Substitutions in a minibinder against a PIN domain-containing protein

The target was a PIN domain-containing protein from Bacteroidota.

Target sequence: MRHLFLDTNVLIDFLADRKPFSIDAAKLFNHALNKKATIYLATVSYNNIYYIIRQTSSHADAINILSELQDWTEAIDVSKEVIRQALKSDFRDFEDAIQYHCAKALPIIDCIVTRDTKDFRTSSIPTMTPREALTLIDNTSQT

Starting binder sequence: MNRARILLMAFKGGAQEHKPFNEEEQKFFDEEYERFLEKNKNPSDEEAKEFLKFLEKKLGESEKFVEIVRKFLSFL

Modelled complex:
């Protein structure tokens, strides 16, 4: 069983069907529904996802989507300790720092999944594209 | 966007990854999937089930595809 932390952009790629990026993200979600992987996200991603979905959908639709996301993924709290660590870290993007420290707080996380691994180049946790994470899942299933 | 649509998107992810089809079957699948989602922005669970059963009937010679379909029917 692989444990994957997805950054906000990968989640939005799937939920908003942002092609071509949604293709590999949909495969990751297929694996999560089939219990071949567990998807994790920071609780702050809910706010970002809501804002993006509201650009094209109603409040009620956004709430329904986020309620379903809650059933399909595992959320990691953005605690005051996560914030404290993010404020000290050397990330270019503060939201990436928050996400990194959420993932780091949960030792079972195998990797951070992002479209652009350069955003997490200072990470002590392996960072992967969705395509690389799919390969990791396939290699695990063969063992 | 609703639950059933999100499940169908994940379903397509499984079908795309496992590549259970020849070229003609893949074209049929892609065309029918896109047509369904264009016509049904927020499908009911029953509409999604009927679509999956339709695909199974047309493409059911692939045992892997049938397995994927039946798994997703159980989510709906």
């Amino acid at each position: 069983m692989r444990h994957l932390f997805l950054d906000t952009n990968v989640l939005i790629d799937f939920l908003a069907d942002r092609k071509p990026f949604s293709i590999d993200a949909a495969k990751l979600f297929n694996h999560a529904l089939n219990k071949k992987a567990t998807i994790y996200l920071a609780t702050v991603s809910y706010n970002n996802i809501y804002y993006i979905i509201r650009q094209t959908s109603s409040h009620a639709d956004a709430i329904n989507i986020l309620s379903e996301l809650q059933d399909w993924t595992e959320a990691i709290d953005v605690s005051k300790e996560v914030i404290r660590q993010a404020l000290k870290s050397d990330f270019r993007d503060f939201e990436d720092a928050i996400q990194y420290h959420c993932a780091k707080a949960l030792p079972i996380i195998d990797c951070i999944v992002t479209r652009d691994t350069k955003d997490f180049r200072t990470s002590s946790i392996p960072t992967m594209t969705p395509r690389e994470a799919l390969t990791l899942i396939d290699n695990t299933s063969q063992t | 966007m609703n639950r059933a649509r999100i499940l169908l998107m994940a379903f397509k992810g499984g079908a795309q990854e496992h590549k259970p089809f020849n070229e003609e079957e893949q074209k049929f699948f892609d065309e029918e999937y896109e047509r369904f989602l264009e016509k049904n922005k927020n499908p009911s669970d029953e509409e999604a089930k009927e679509f999956l059963k339709f695909l199974e009937k047309k493409l059911g010679e692939s045992e892997k595809f049938v397995e994927i379909v039946r798994k997703f029917l159980s989510f709906l």

Every structure described here, and every gain, loss or lack of change in binding, was computed rather than measured.

1. Bearing the E17F substitution, the binder was predicted to bind the target less strongly than the starting sequence, which remained the working design. In binder helix 1, Glu17 had rested against target Lys27 and His31 and hydrogen-bonded to the latter. The variant could not be placed reliably, perhaps because phenylalanine cannot form that bond.

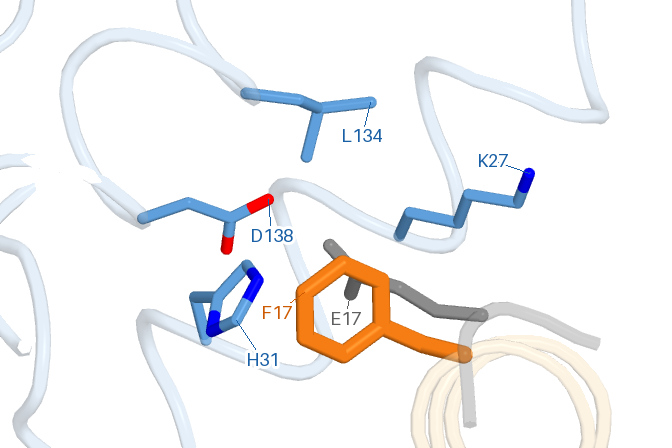
E17F overlaid on the earlier pose near target Lys27 and His31, with the old side chain gray, the new one orange and target residues blue. Dashes in these pictures mark polar contacts in a single prediction; only those that persist from model to model count as bonds in the text.

2. The R3M variant engaged the target far less strongly in the model than the working design did. Arg3, in binder helix 1, had formed a salt bridge with target Glu68. Methionine gave no dependable pose, suggesting that a positive charge mattered beside this acidic residue.

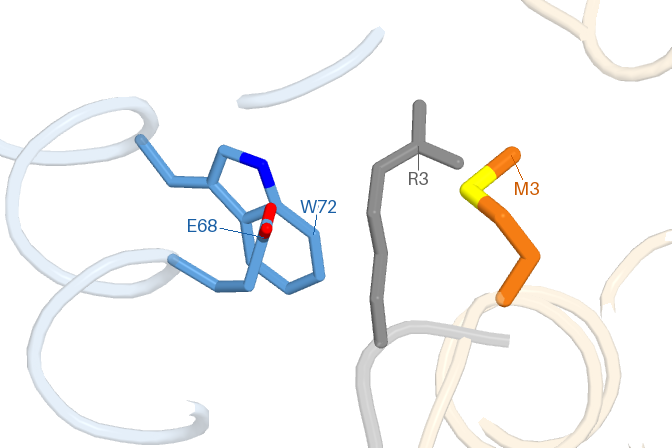
R3M overlaid on the earlier pose, with target Glu68 and Trp72.

3. By the model's reckoning, the G13Y variant was about as good a binder as the working design. Gly13 in helix 1 had only grazed target Ala26 and Lys27, whereas tyrosine lay against both and against Ile23. Binder Glu17 lost its packing with target His31, possibly cancelling the gain, and glycine was retained.

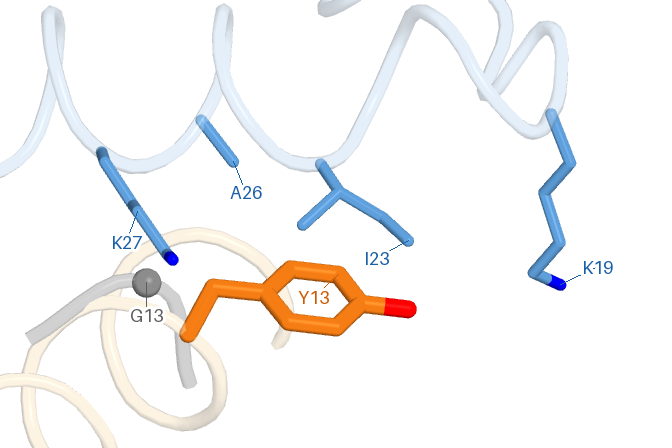
G13Y with target Ile23, Ala26 and Lys27.

4. Modelling G14N suggested much poorer binding to the target. Gly14 in binder helix 1 had made glancing contact with target Asn30. No credible complex emerged with asparagine, so there may have been little room for a side chain.

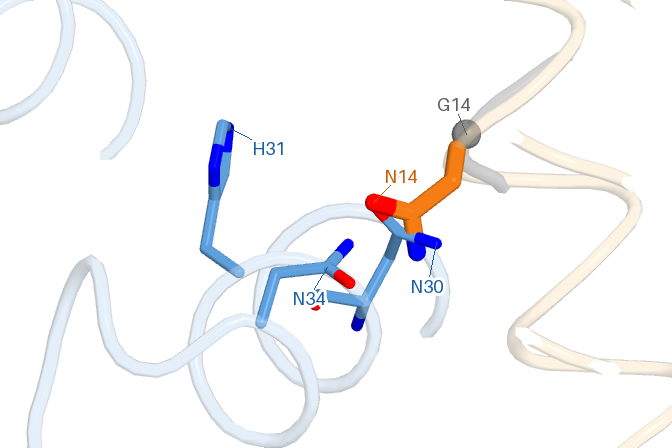
G14N overlaid on the earlier pose, with target Asn30, His31 and Asn34.

5. K12Y seemed to enhance predicted affinity and entered the working design. Lys12 in helix 1 had no lasting target contact, while tyrosine settled against target Ile23, plausibly covering that hydrophobic side chain with its ring. Elsewhere, binder Ile6 shifted from target Ile65 to Glu68, binder Ala10 reached target Trp72, and binder Arg3 lost its salt bridge.

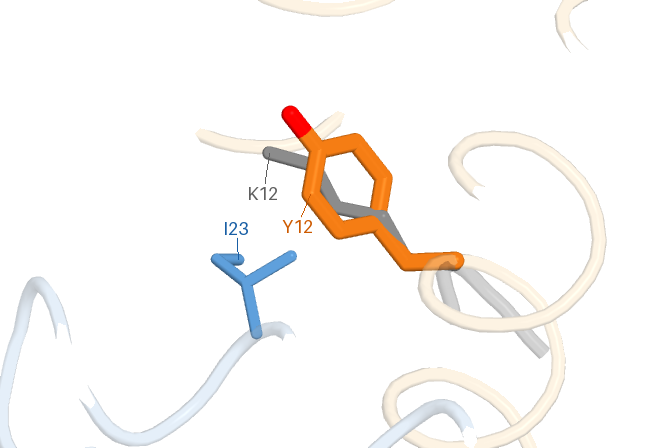
K12Y with target Ile23.

6. With the M9R substitution, the binder was expected to bind less strongly than the working design. Met9 in helix 1 had lain against target Phe14 and Asp17. Arginine kept both contacts, adding a salt bridge to Asp17 and hydrogen bonds to the target backbone at Phe14 and Leu15. These may not have repaid the cost of stripping water from a charged group beside hydrophobic residues.

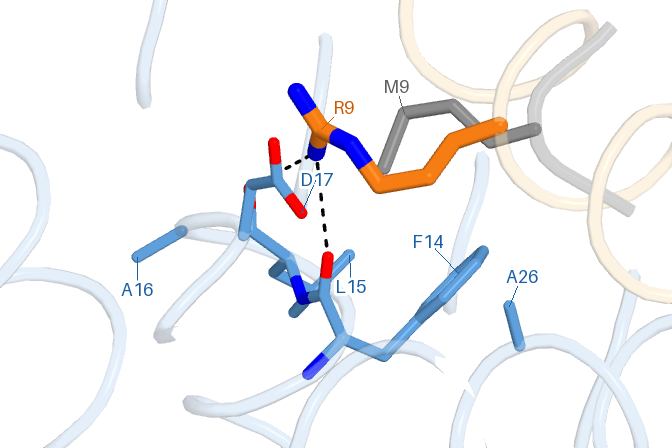
M9R with target Phe14, Leu15 and Asp17.

7. The A10G variant was computed to engage the target far less strongly than the working design did. Ala10 in binder helix 1 had nestled against target Asn30 and Trp72, and with glycine the binder's placement became uncertain. Losing the methyl group probably removed close packing and loosened the helix.

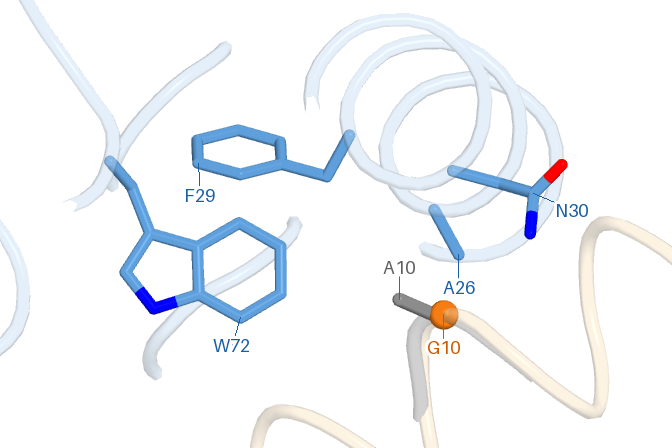
A10G overlaid on the earlier pose, with target Asn30 and Trp72.

8. In the model's estimate, the G14H variant was a much weaker binder than the working design. Like asparagine, histidine yielded no reliable pose. That both fared so poorly suggested that helix 1 needed glycine here to approach target Asn30.

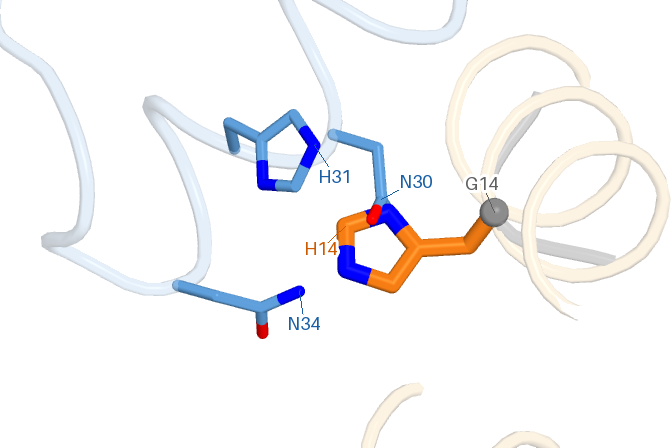
G14H overlaid on the earlier pose, with target Asn30, His31 and Asn34.

9. Evaluating F72Y suggested far better predicted binding, and the substitution was carried forward. Phe72 in binder helix 4 had leaned on target Leu33. Tyrosine preserved that contact while also touching and hydrogen-bonding to target Asn30, so its hydroxyl likely supplied a polar anchor at no cost to ring packing. Among other shifts, binder Arg3 regained its salt bridge and binder Ala10 moved from target Trp72 to Phe14.

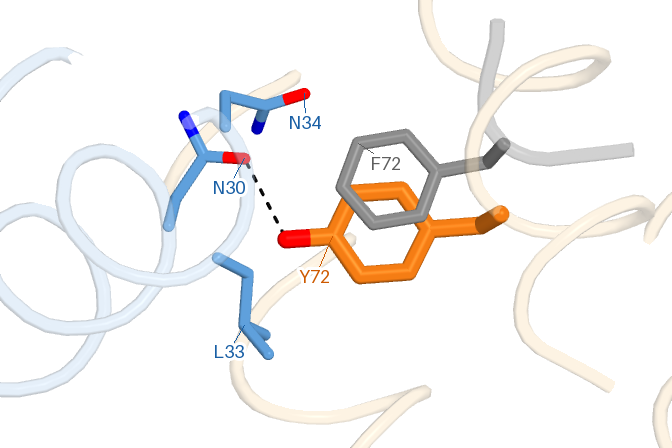
F72Y with target Asn30, Leu33 and Asn34.

10. E17D appeared to diminish computed affinity sharply. Like glutamate, aspartate hydrogen-bonded to target His31 and lay near the like charge of target Asp138, but it packed against target Lys27 instead of His31. Its shorter reach may have strained the arrangement, although the contacts did not fully explain so large a loss.

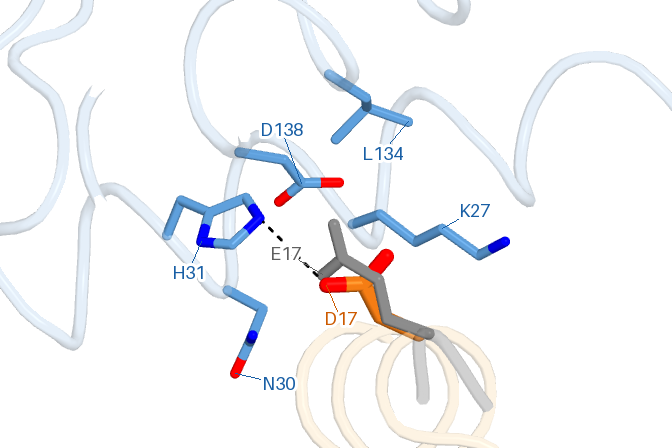
E17D with target Lys27, His31 and Asp138.

11. Carrying I6L, the binder was predicted to bind more strongly, and it became the working design. Leucine in helix 1 met the same hydrophobic target residues as isoleucine: Phe14, Leu15, Ile65 and Trp72. Its different branching may have seated the helix better, since binder Arg5 gained a salt bridge with target Asp17 and binder Ala10 gained packing with target Asn30.

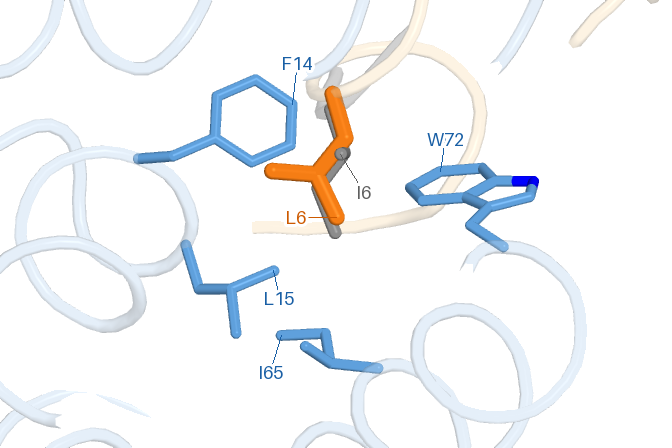
I6L with target Phe14, Leu15, Ile65 and Trp72.

12. The E25Q variant engaged the target about as strongly in the model as the working design did, and was not adopted. Neither residue at this site in binder helix 2 made persistent target contact, which probably made the charge unimportant.

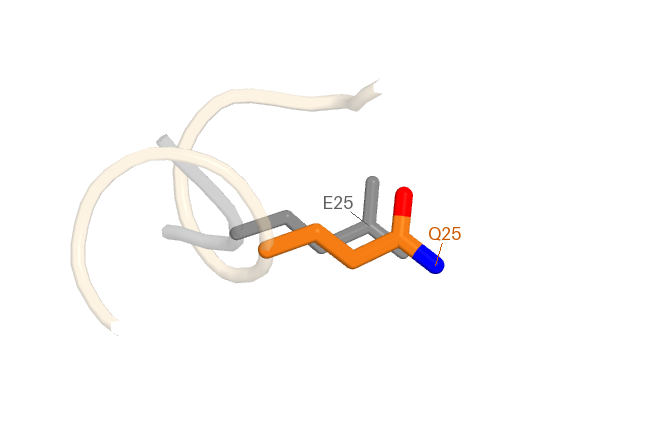
E25Q, with no target residue close enough to be drawn.

13. As modelled, the A10L variant was a far weaker binder than the working design. Alanine had touched target Phe14 and Asn30, and leucine reached Phe29 and Trp72 as well. However, binder Leu7 parted from target Leu33 and Trp72, and binder Glu17 traded its hydrogen bond with target His31 for a salt bridge with Lys27. The added bulk apparently displaced neighbouring contacts.

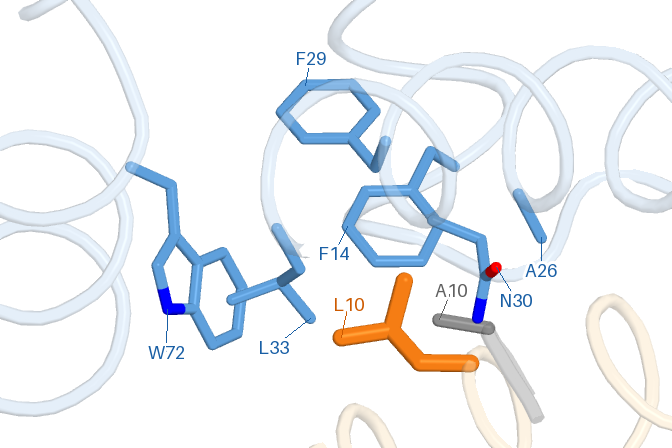
A10L with target Phe14, Phe29, Asn30 and Trp72.

14. The calculation for R3K suggested essentially unchanged binding, and arginine stayed. Lysine still lay against target Glu68, though without the salt bridge. Taken with the methionine result, this implied that a positive charge nearby mattered more than that particular bridge.

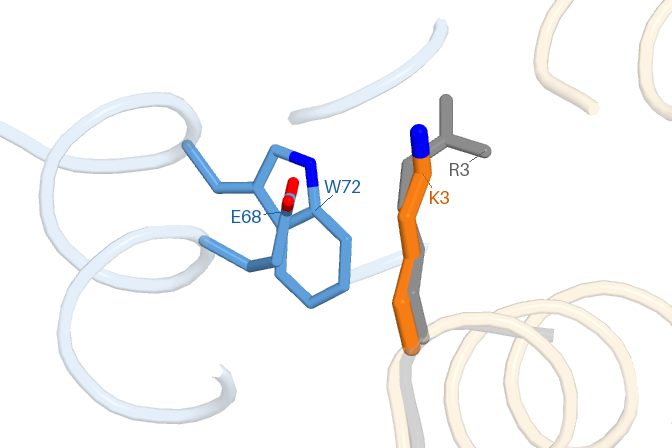
R3K with target Glu68 and Trp72.

15. R5P seemed to reduce predicted affinity greatly. Proline removed the salt bridge from binder Arg5 to target Asp17 and made no steady contact in its place. Lacking a backbone amide hydrogen, it may also have distorted helix 1, as binder Met1 and Ala10 lost their packing with target Ile65 and Asn30, respectively.

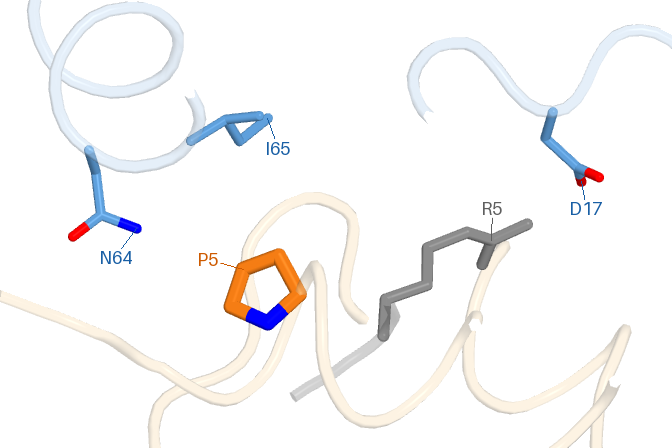
R5P with target Asp17, Asn64 and Ile65.

16. Bearing H18A, the binder was expected to bind more strongly, and the substitution joined the working design. Neither histidine nor alanine at this helix 1 site touched the target consistently, so the contacts offered no explanation. Alanine's preference for helices may have contributed.

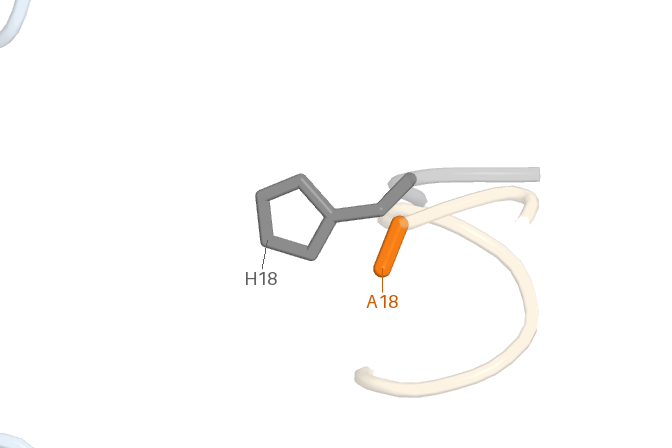
H18A, with no target residue near enough to be shown.

17. The K71I variant was predicted to engage the target about as strongly as the working design did, and was set aside. Lys71 in binder helix 4 had rested on target Asn34, which isoleucine merely brushed. That contact seemingly contributed little.

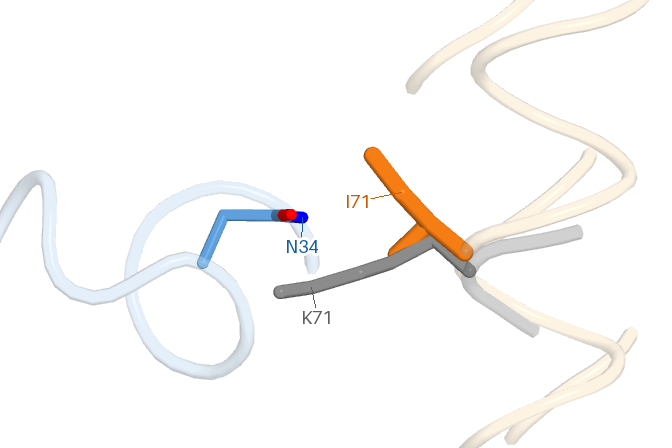
K71I with target Asn34.

18. By the model's reckoning, the A10W variant was a much weaker binder than the working design. Tryptophan added contacts with target Phe29, Leu33 and Trp72, including a hydrogen bond to the Phe29 backbone. Yet binder Arg3, Leu6 and Leu7 lost packing with target Glu68, Trp72 and Leu33, respectively. As with leucine, a large residue appeared to crowd out its neighbours.

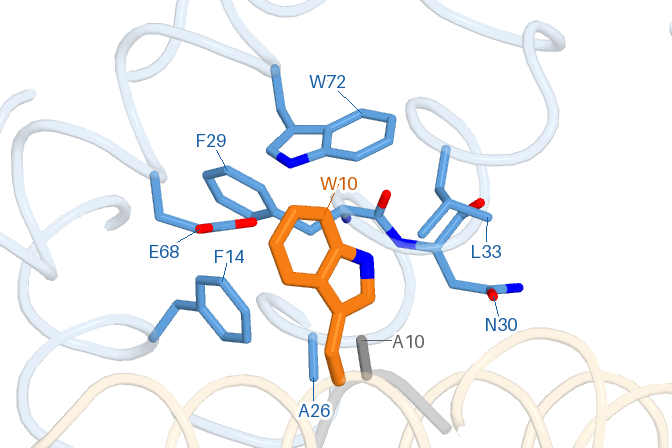
A10W with target Phe14, Phe29, Asn30, Leu33 and Trp72.

19. Modelling the reversion L6I suggested poorer binding, so leucine remained. Isoleucine occupied the same hydrophobic patch, but binder Arg5 lost its salt bridge with target Asp17 and binder Ala10 its packing with target Asn30. Binder Gln16 newly touched target Ile23. The losses mirrored the gains of variant 11, supporting a role for side-chain shape in seating the helix.

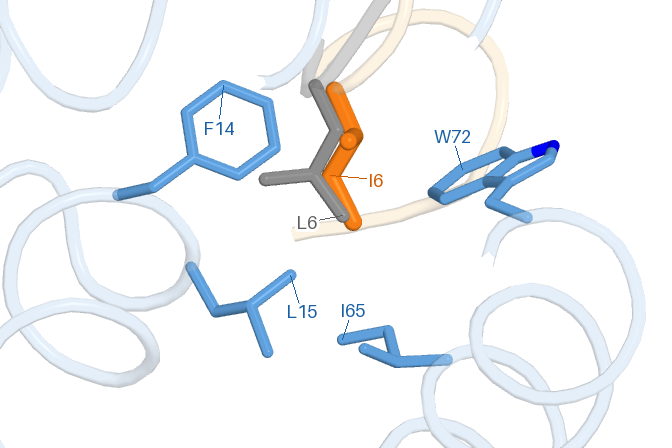
L6I with target Phe14, Leu15, Ile65 and Trp72.

The best design overall was I6L/K12Y/H18A/F72Y, which had a confidently modelled interface and was predicted to bind far better than the start.

Final binder sequence: MNRARLLLMAFYGGAQEAKPFNEEEQKFFDEEYERFLEKNKNPSDEEAKEFLKFLEKKLGESEKFVEIVRKYLSFL

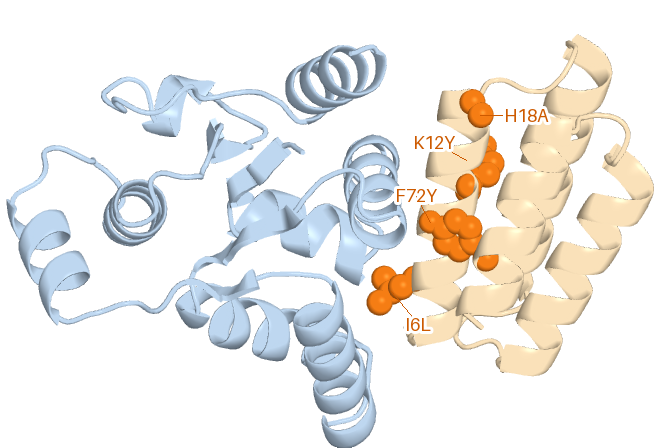
The whole final complex, with the target pale blue, the binder pale orange and side chains that differ from the start as orange spheres.

The predictions favored a binder that laid nonpolar helix 1 residues across target Phe14, Leu15, Leu33, Ile65 and Trp72. Binder Leu6, Leu7, Met9 and Ala10 formed this face, with leucine preferred to isoleucine at position 6 and alanine to both smaller and larger residues at position 10. Tyrosine was favored at binder position 12, against target Ile23, and especially at position 72, where it joined binder Phe75 on target Leu33 and hydrogen-bonded to target Asn30.

Around this core, the predictions favored a positive residue at binder position 3 near target Glu68, arginine at position 5 facing target Asp17, glutamate at position 17 reaching target His31, and alanine at position 18. They disfavored replacing binder Gly14 with asparagine or histidine, placing arginine at position 9, or introducing proline at position 5. Added contacts alone did not ensure better predicted binding, particularly when they displaced existing ones.